Engineer: The binder covers a mostly helical surface of a rubrerythrin diiron-binding domain-containing protein from Thermotogae, where hydrophobic side chains lie among polar and charged ones.

Target: MLSPHEILELAMKIEEVGVSFYRELAENVEDENKRSLFRYLSKQEEGHVETFKFLLRKFEEESLELINWDDSEAYVEDLANGSVFSRSLHDSMSSSDYQKIISLAIEAEKKSIAFYESIQKNARFTTADALKRIIEEENNHIELLKGMI

Starting minibinder: MSERERRLAMLEFLDAMQNHLIGRAERFMAAVERRIAEVRRELERDPDSEELKRKLAKARRIYRTLEILKKQIIEFRAEIRAELAELRQ

Predicted complex (target, then binder):
């Protein structure tokens, strides 16, 4: 069974991948409007990392309820989906299909939301509230990415 | 930025992503090992519990799935690193 600390640490690492992903996209596009958007999205992911760091420190200072083991299969699925996404991105490198790259980013955001929603159901109030805010921001990211297609 | 430079940046990103995924897999495997130990101790106290037997079987299945996934991620990282080495020549 994953503890609340382990779930928060995993969420933080998911967001760190997002920071790196958008930062690399920003540095590799020539269109200034798209570069600015990717820099903005990278900065938003950094904010999520800081939020999770705060929650981890609070958890270390307080007792938190253990997360239900029933979430274990969702976590394995999310990890596998990250691997599939990275292979799909690699497969698209020889293509100039910009829309496919943006569509892959949209799918990654949707999968992160699904994972956060699955752990939110069993989270304590303060963790659930922080997850709600992050889910709202990830949905905003999806709308921005759709505007780039 | 040249096409070579773009490919290099993307491969470096993909390598970082594999390292992150491996770290996640390793941490979850450690948590599953602790769960297996917990359930085994409970089963010693209640050896006929079908519920505990099911929990143990589930935890062992999850661990094996993570082992397979981690191996696949490591193999993909090796492919990425081989491409990086060729590109950096």
């Amino acid at each position: 069974m994953l503890s609340p600390h382990e779930i928060l640490e995993l969420a933080m690492k998911i967001e760190e991948v997002g920071v790196s992903f958008y930062r690399e996209l920003a540095e590799n596009v020539e269109d200034e409007n798209k570069r600015s958007l990717f820099r903005y999205l990278s900065k938003q992911e950094e904010g999520h990392v800081e939020t999770f760091k705060f929650l981890l420190r609070k958890f270390e200072e307080e007792s938190l309820e253990l997360i239900n083991w029933d979430d274990s299969e969702a976590y394995v699925e999310d990890l596998a989906n990250g691997s599939v996404f990275s292979r799909s991105l690699h497969d698209s490198m020889s293509s100039s299909d910009y829309q496919k790259i943006i569509s892959l980013a949209i799918e990654a955001e949707k999968k992160s939301i699904a994972f956060y929603e699955s752990i939110q159901k069993n989270a304590r109030f303060t963790t659930a509230d922080a997850l709600k805010r992050i889910i709202e921001e990830e949905n905003n990211h999806i709308e921005l990415l759709k505007g780039m297609i | 930025m040249s096409e070579r430079e773009r490919r290099l940046a993307m491969l470096e990103f993909l390598d970082a992503m594999q390292n992150h995924l491996i770290g996640r897999a390793e941490r979850f495997m450690a948590a599953v090992e602790r769960r297996i130990a917990e359930v085994r101790r409970e089963l010693e106290r209640d050896p006929d519990s079908e519920e505990l037997k099911r929990k143990l079987a589930k935890a062992r299945r999850i661990y094996r799935t993570l082992e397979i996934l981690k191996k696949q991620i490591i193999e993909f990282r090796a492919e990425i690193r081989a491409e990086l080495a060729e590109l950096r020549q």

Analyst: It meets that surface with two helices. Every structure and binding outcome here is computed, with nothing measured.

Engineer: What does Ala25→Val do in the binder's first helix?

Analyst: Predicted affinity is essentially unchanged. Either side chain only grazes target Leu79, so the extra bulk seems to add little. The starting design remains the current lead.

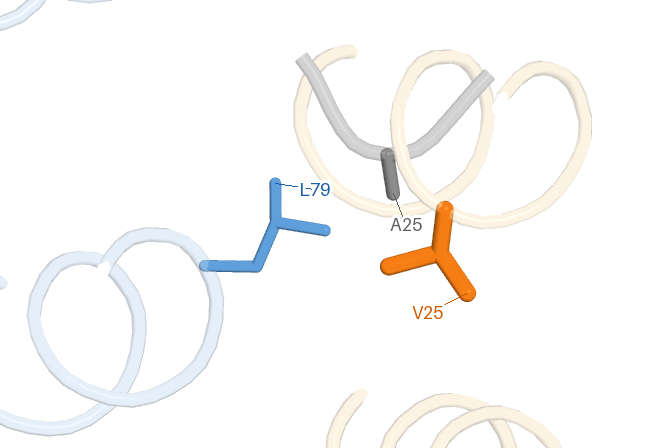
Ala25→Val near target Leu79, with the old side chain gray, the new one orange and target residues blue. Dashes in these pictures mark polar contacts in a single prediction; only those that persist from model to model count as bonds in the text.

Engineer: And Phe13→Met in the first helix, with Leu66→Tyr and Phe76→Ile in the second?

Analyst: Predicted affinity is far lower. Originally, Phe13 rests on target Phe21 and Leu89, Leu66 on target Val76, and Phe76 on target Ser86, Arg87 and His90. The variant cannot be placed reliably, so its contacts are unknown.

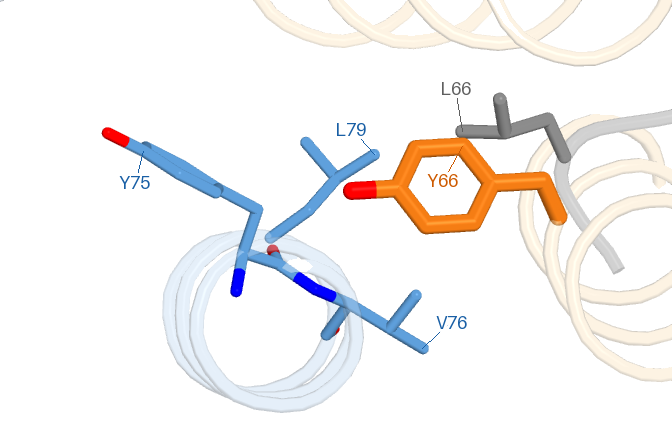
Leu66→Tyr beside target Tyr75, Val76 and Leu79.

Engineer: What about Arg6→Asp and Glu83→Ser, one in each helix?

Analyst: They are expected to reduce affinity. Arg6 forms a salt bridge with target Glu30, and Glu83 hydrogen-bonds to target His90. Aspartate might repel that glutamate and serine might fall short, but the new pose is uncertain.

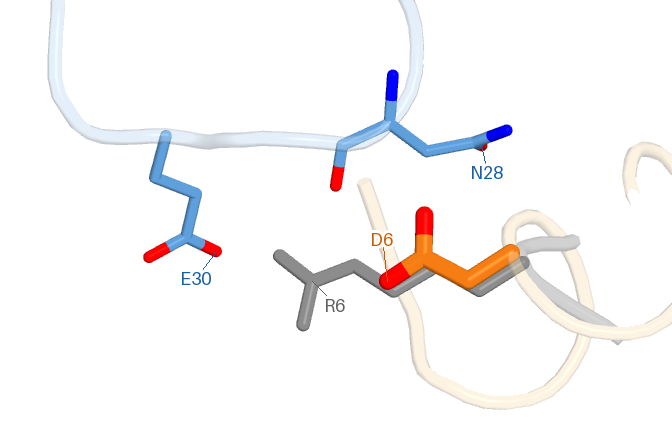
Arg6→Asp overlaid on the earlier pose, near target Asn28 and Glu30.

Engineer: Phe13→Tyr with Leu21→Val, both in the first helix?

Analyst: That is a much poorer predicted binder, with no dependable pose. Tyrosine adds a hydroxyl near target Phe21 and Leu89, while valine shortens a side chain that reached target Leu79, Gly82 and Ser83. Either could disturb packing.

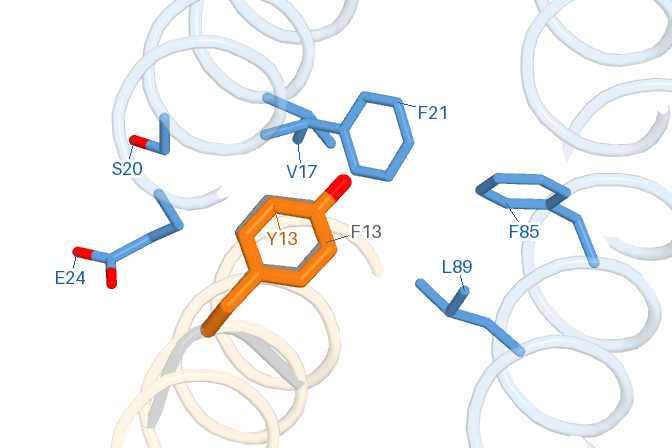
Phe13→Tyr overlaid on the earlier pose, near target Phe21, Glu24 and Leu89.

Engineer: How do Met17→Ile and Ala25→Pro fare in that helix?

Analyst: Predicted affinity is much lower, and the placement is unresolved. Met17 lies against target Val17, Phe85 and Ser86. Branched isoleucine may fit poorly there, and proline may kink the helix.

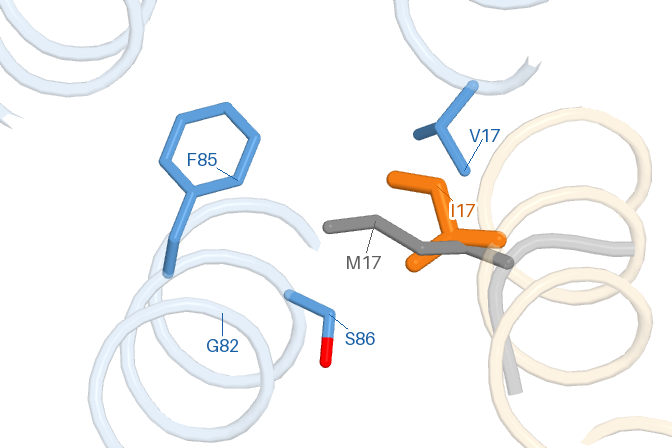
Met17→Ile overlaid on the earlier pose, among target Val17, Phe85 and Ser86.

Engineer: Arg7→Tyr and Gln18→Arg, also in the first helix?

Analyst: Expect them to reduce affinity sharply. Arg7 leans on target Met93, and Gln18 hydrogen-bonds to target Ser86. Without a trustworthy model of the new contacts, the cause stays open.

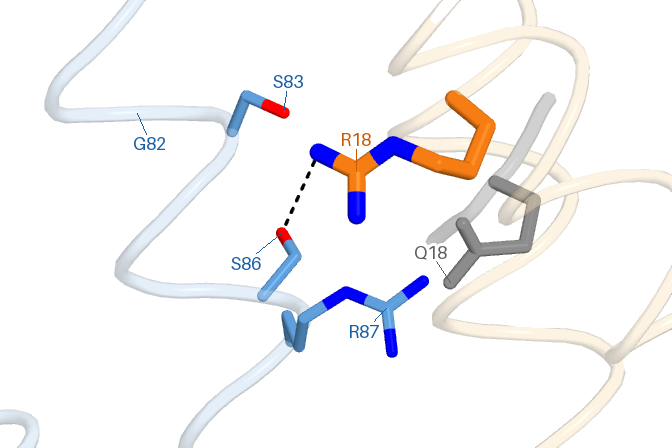
Gln18→Arg near target Ser83, Ser86 and Arg87.

Engineer: What happens with Arg6→Ala, Met17→Leu and Gln18→Asn along that helix?

Analyst: The variant is a poorer predicted binder, and its position is unclear. Alanine cannot keep the salt bridge to target Glu30, but the other substitutions alter side chains touching target Ser86, so blame cannot be assigned.

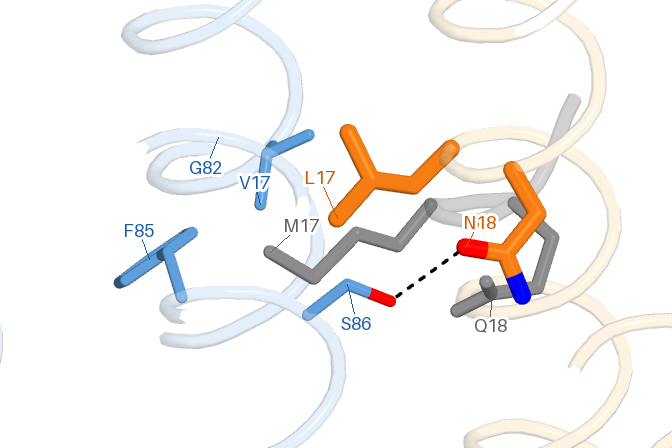
Met17→Leu and Gln18→Asn near target Val17, Phe85 and Ser86.

Engineer: And Met17→Leu paired with Phe76→Gln in the second helix?

Analyst: Predicted affinity is far higher, making this the current lead. Leu17 keeps methionine's contacts with target Val17, Phe85 and Ser86. Where phenylalanine only packed, Gln76 hydrogen-bonds to both the side chain and backbone of target Ser86. An amide plausibly suits this polar spot, though either substitution may contribute.

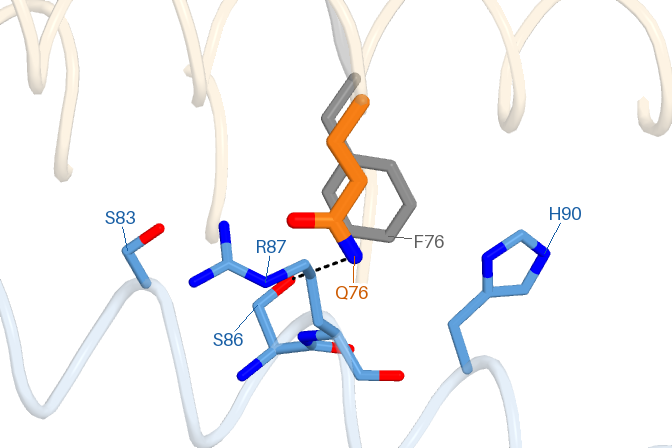
Phe76→Gln near target Ser86, Arg87 and His90.

Engineer: On that design, what about Arg6→Val and Phe13→Gln, plus Glu79→Gln in the second helix?

Analyst: Together they are expected to enhance affinity, and they join the current lead. The pose shifts: position 6 moves from target Asn28 to Glu24, and Gln13 retains only target Val17 from phenylalanine's broad patch. Position 79 stays peripheral, near target His90. Binder Arg7 gains a salt bridge to target Glu24 and a hydrogen bond to the target's Met93 backbone, which may outweigh the lost packing.

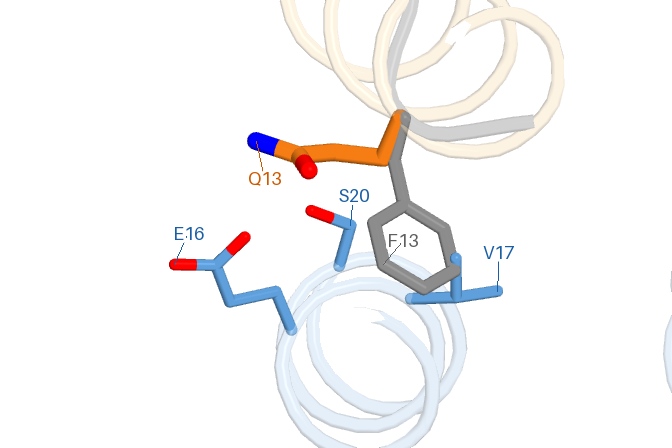
Phe13→Gln near target Glu16, Val17 and Ser20, with the old binder overlaid on the new pose.

Engineer: Arg7→Val and Leu14→Gly, with Ala59→Leu in the second helix?

Analyst: Predicted affinity is much lower, with no convincing pose. Valine cannot make Arg7's salt bridge, and glycine removes the side chain touching target Val17, Ser86 and His90 while probably loosening the helix. Ala59 merely skimmed target Trp69.

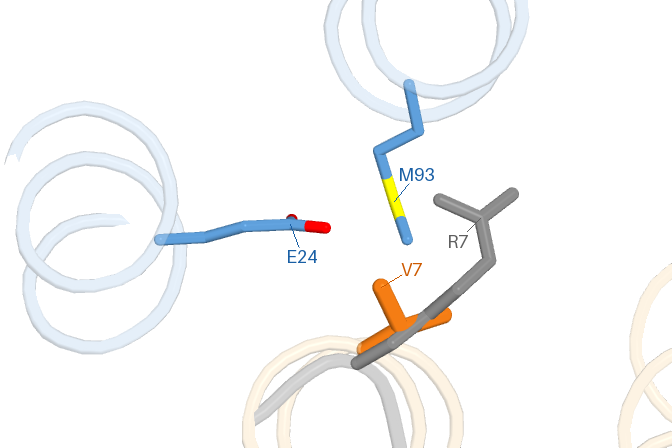
Arg7→Val overlaid on the earlier pose, near target Glu24 and Met93.

Engineer: What does Gln76→Pro do alone?

Analyst: It makes a far poorer predicted binder. The hydrogen bonds to target Ser86 vanish, and proline only brushes target Arg87 and His90. Binder Glu83 also loses its bond to that histidine. Both the missing amide and helix distortion could matter.

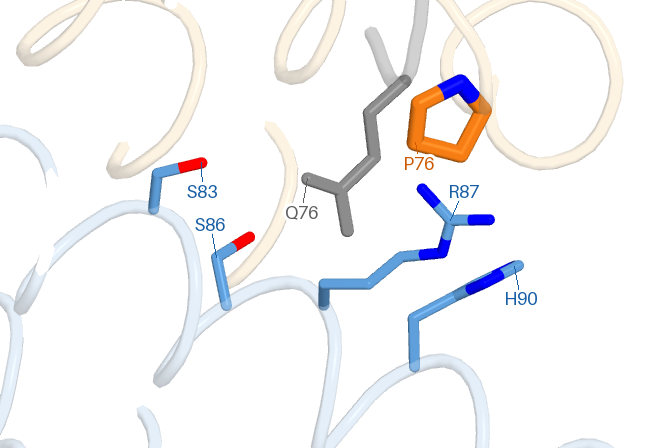
Gln76→Pro near target Ser86, Arg87 and His90.

Engineer: How about Ala25→Val and Arg35→Tyr in the first helix, with Leu66→Ile?

Analyst: These are expected to reduce affinity greatly. Tyr35 touches target Trp69 as arginine did, but Ile66 largely loses leucine's contact with target Val76. Val25 still grazes target Leu79 and was neutral alone earlier, so the other substitutions are likelier causes.

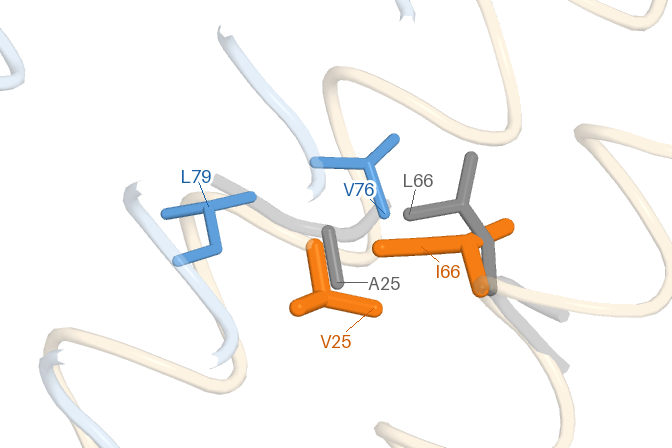
Leu66→Ile and Ala25→Val near target Val76 and Leu79.

Engineer: Gln13→Ile and Ala16→Tyr, a turn apart in the first helix?

Analyst: Predicted affinity is far lower. Gln13 touched target Val17, and Ala16 was just within reach of target Lys13. A large ring could crowd this edge, but no reliable pose supports that guess.

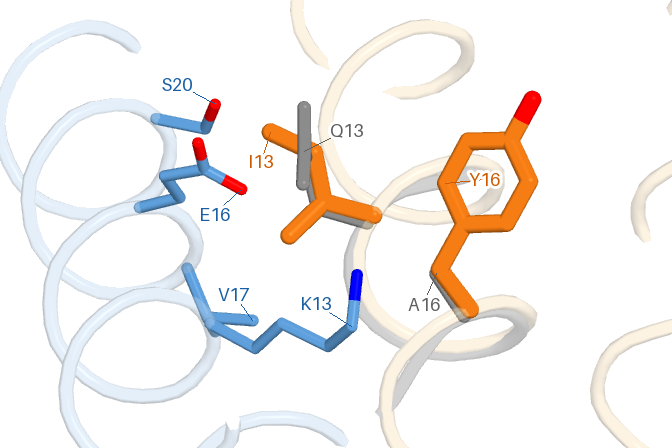
Gln13→Ile and Ala16→Tyr overlaid on the earlier pose, near target Lys13 and Val17.

Engineer: And Gln18→Asn by itself?

Analyst: This is a better predicted binder and becomes the current lead. Asparagine keeps the hydrogen bond to target Ser86, and binder Phe28 gains contact with target Met1. The shorter amide may hold that bond with less loss of flexibility. Its earlier appearance in a poorer variant shows how a combination can hide a useful substitution.

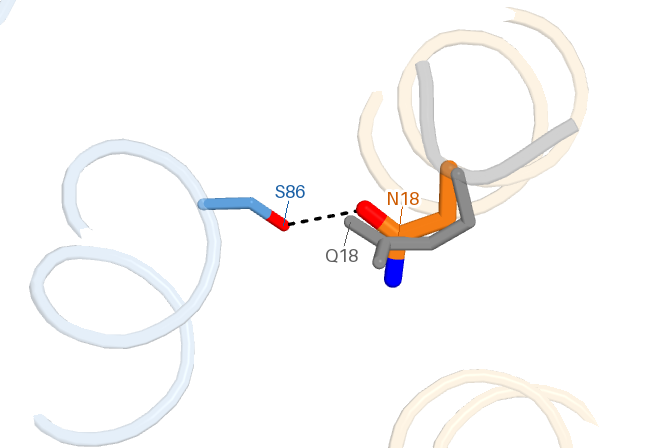
Gln18→Asn beside target Ser86.

Engineer: What about Phe28→Met and Leu69→Tyr, one per helix?

Analyst: Predicted affinity is substantially lower. Phe28 spanned target Met1, Ser72, Tyr75 and Val76, whereas methionine reaches only Tyr75. Tyr69 keeps target Leu79 and Ala80 and adds Val76, yet more contact need not mean a better fit. Either substitution could be responsible.

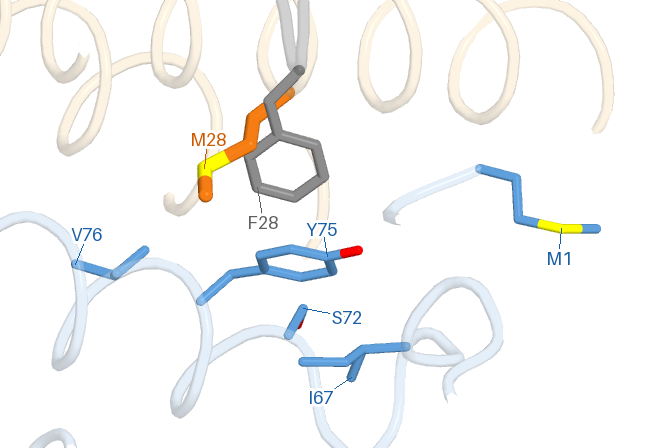
Phe28→Met among target Met1, Ser72, Tyr75 and Val76.

Engineer: Arg24→Ala with Val32→Thr, in the first helix?

Analyst: The pair is expected to enhance affinity and enters the current lead. Ala24 gives up arginine's hydrogen bond to the target's Glu6 backbone but still touches target Leu79. Thr32, like valine, meets target Trp69. Binder Phe28 now reaches that tryptophan too, and binder Ile62 gains target Val76. Removing a bulky, charged side chain may let the helices settle, though neither substitution is isolated.

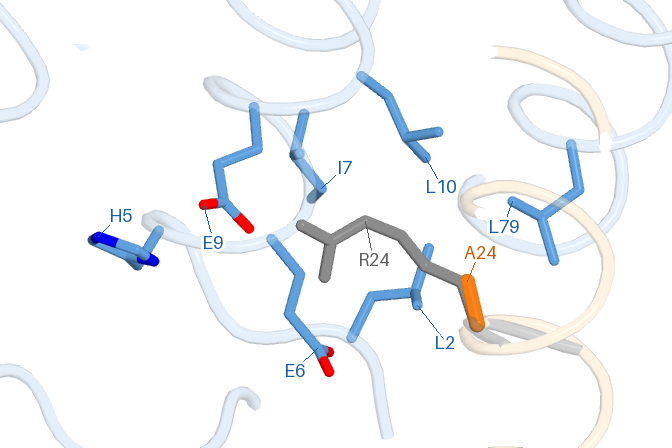
Arg24→Ala near target Glu6, Leu10 and Leu79.

Engineer: And Phe28→Leu?

Analyst: Predicted affinity is about the same, so the current lead stays. Leucine keeps target Met1 and Tyr75 and gains Leu2, while losing Trp69, Ser72 and Val76. An aromatic ring appears dispensable here.

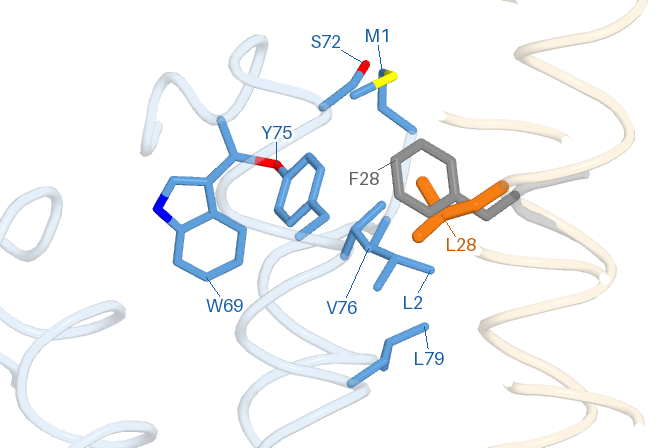
Phe28→Leu near target Met1, Leu2, Trp69 and Tyr75.

Engineer: Which design is best overall?

Analyst: The one from the Arg24→Ala and Val32→Thr trial, which also carries Arg6→Val, Phe13→Gln, Met17→Leu, Gln18→Asn, Phe76→Gln and Glu79→Gln. Its predicted affinity is far higher than the starting design's, and its interface is confidently modelled.

Final sequence: MSEREVRLAMLEQLDALNNHLIGAAERFMAATERRIAEVRRELERDPDSEELKRKLAKARRIYRTLEILKKQIIEQRAQIRAELAELRQ

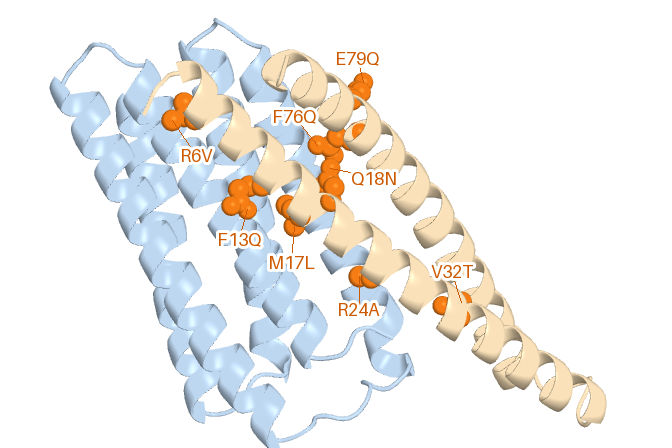
The final complex, with the target pale blue, the binder pale orange and side chains that differ from the start as orange spheres.

Engineer: So what does this target want from a binder?

Analyst: The predictions favor hydrophobic packing supported by well-placed polar groups. Binder Met10, Leu14 and Leu17 cover the patch around target Val17, Phe85 and Leu89, while binder Leu21, Leu66 and Leu69 cover target Val76 and Leu79. Position 28, beside target Tyr75, accepts phenylalanine or leucine.

Target Ser86 favors amide partners, binder Asn18 and Gln76, with the clearest evidence for Asn18. Binder Arg7 supplies a positive charge for target Glu24. Val6, Gln13, Ala24 and Thr32 in the binder are supported only in combinations.

Avoid proline at binder position 76. Combinations that put proline or glycine into the first helix, remove Arg7, or replace the leucines at 21, 66 or 69 also fare poorly in the predictions, although the individual culprits remain uncertain.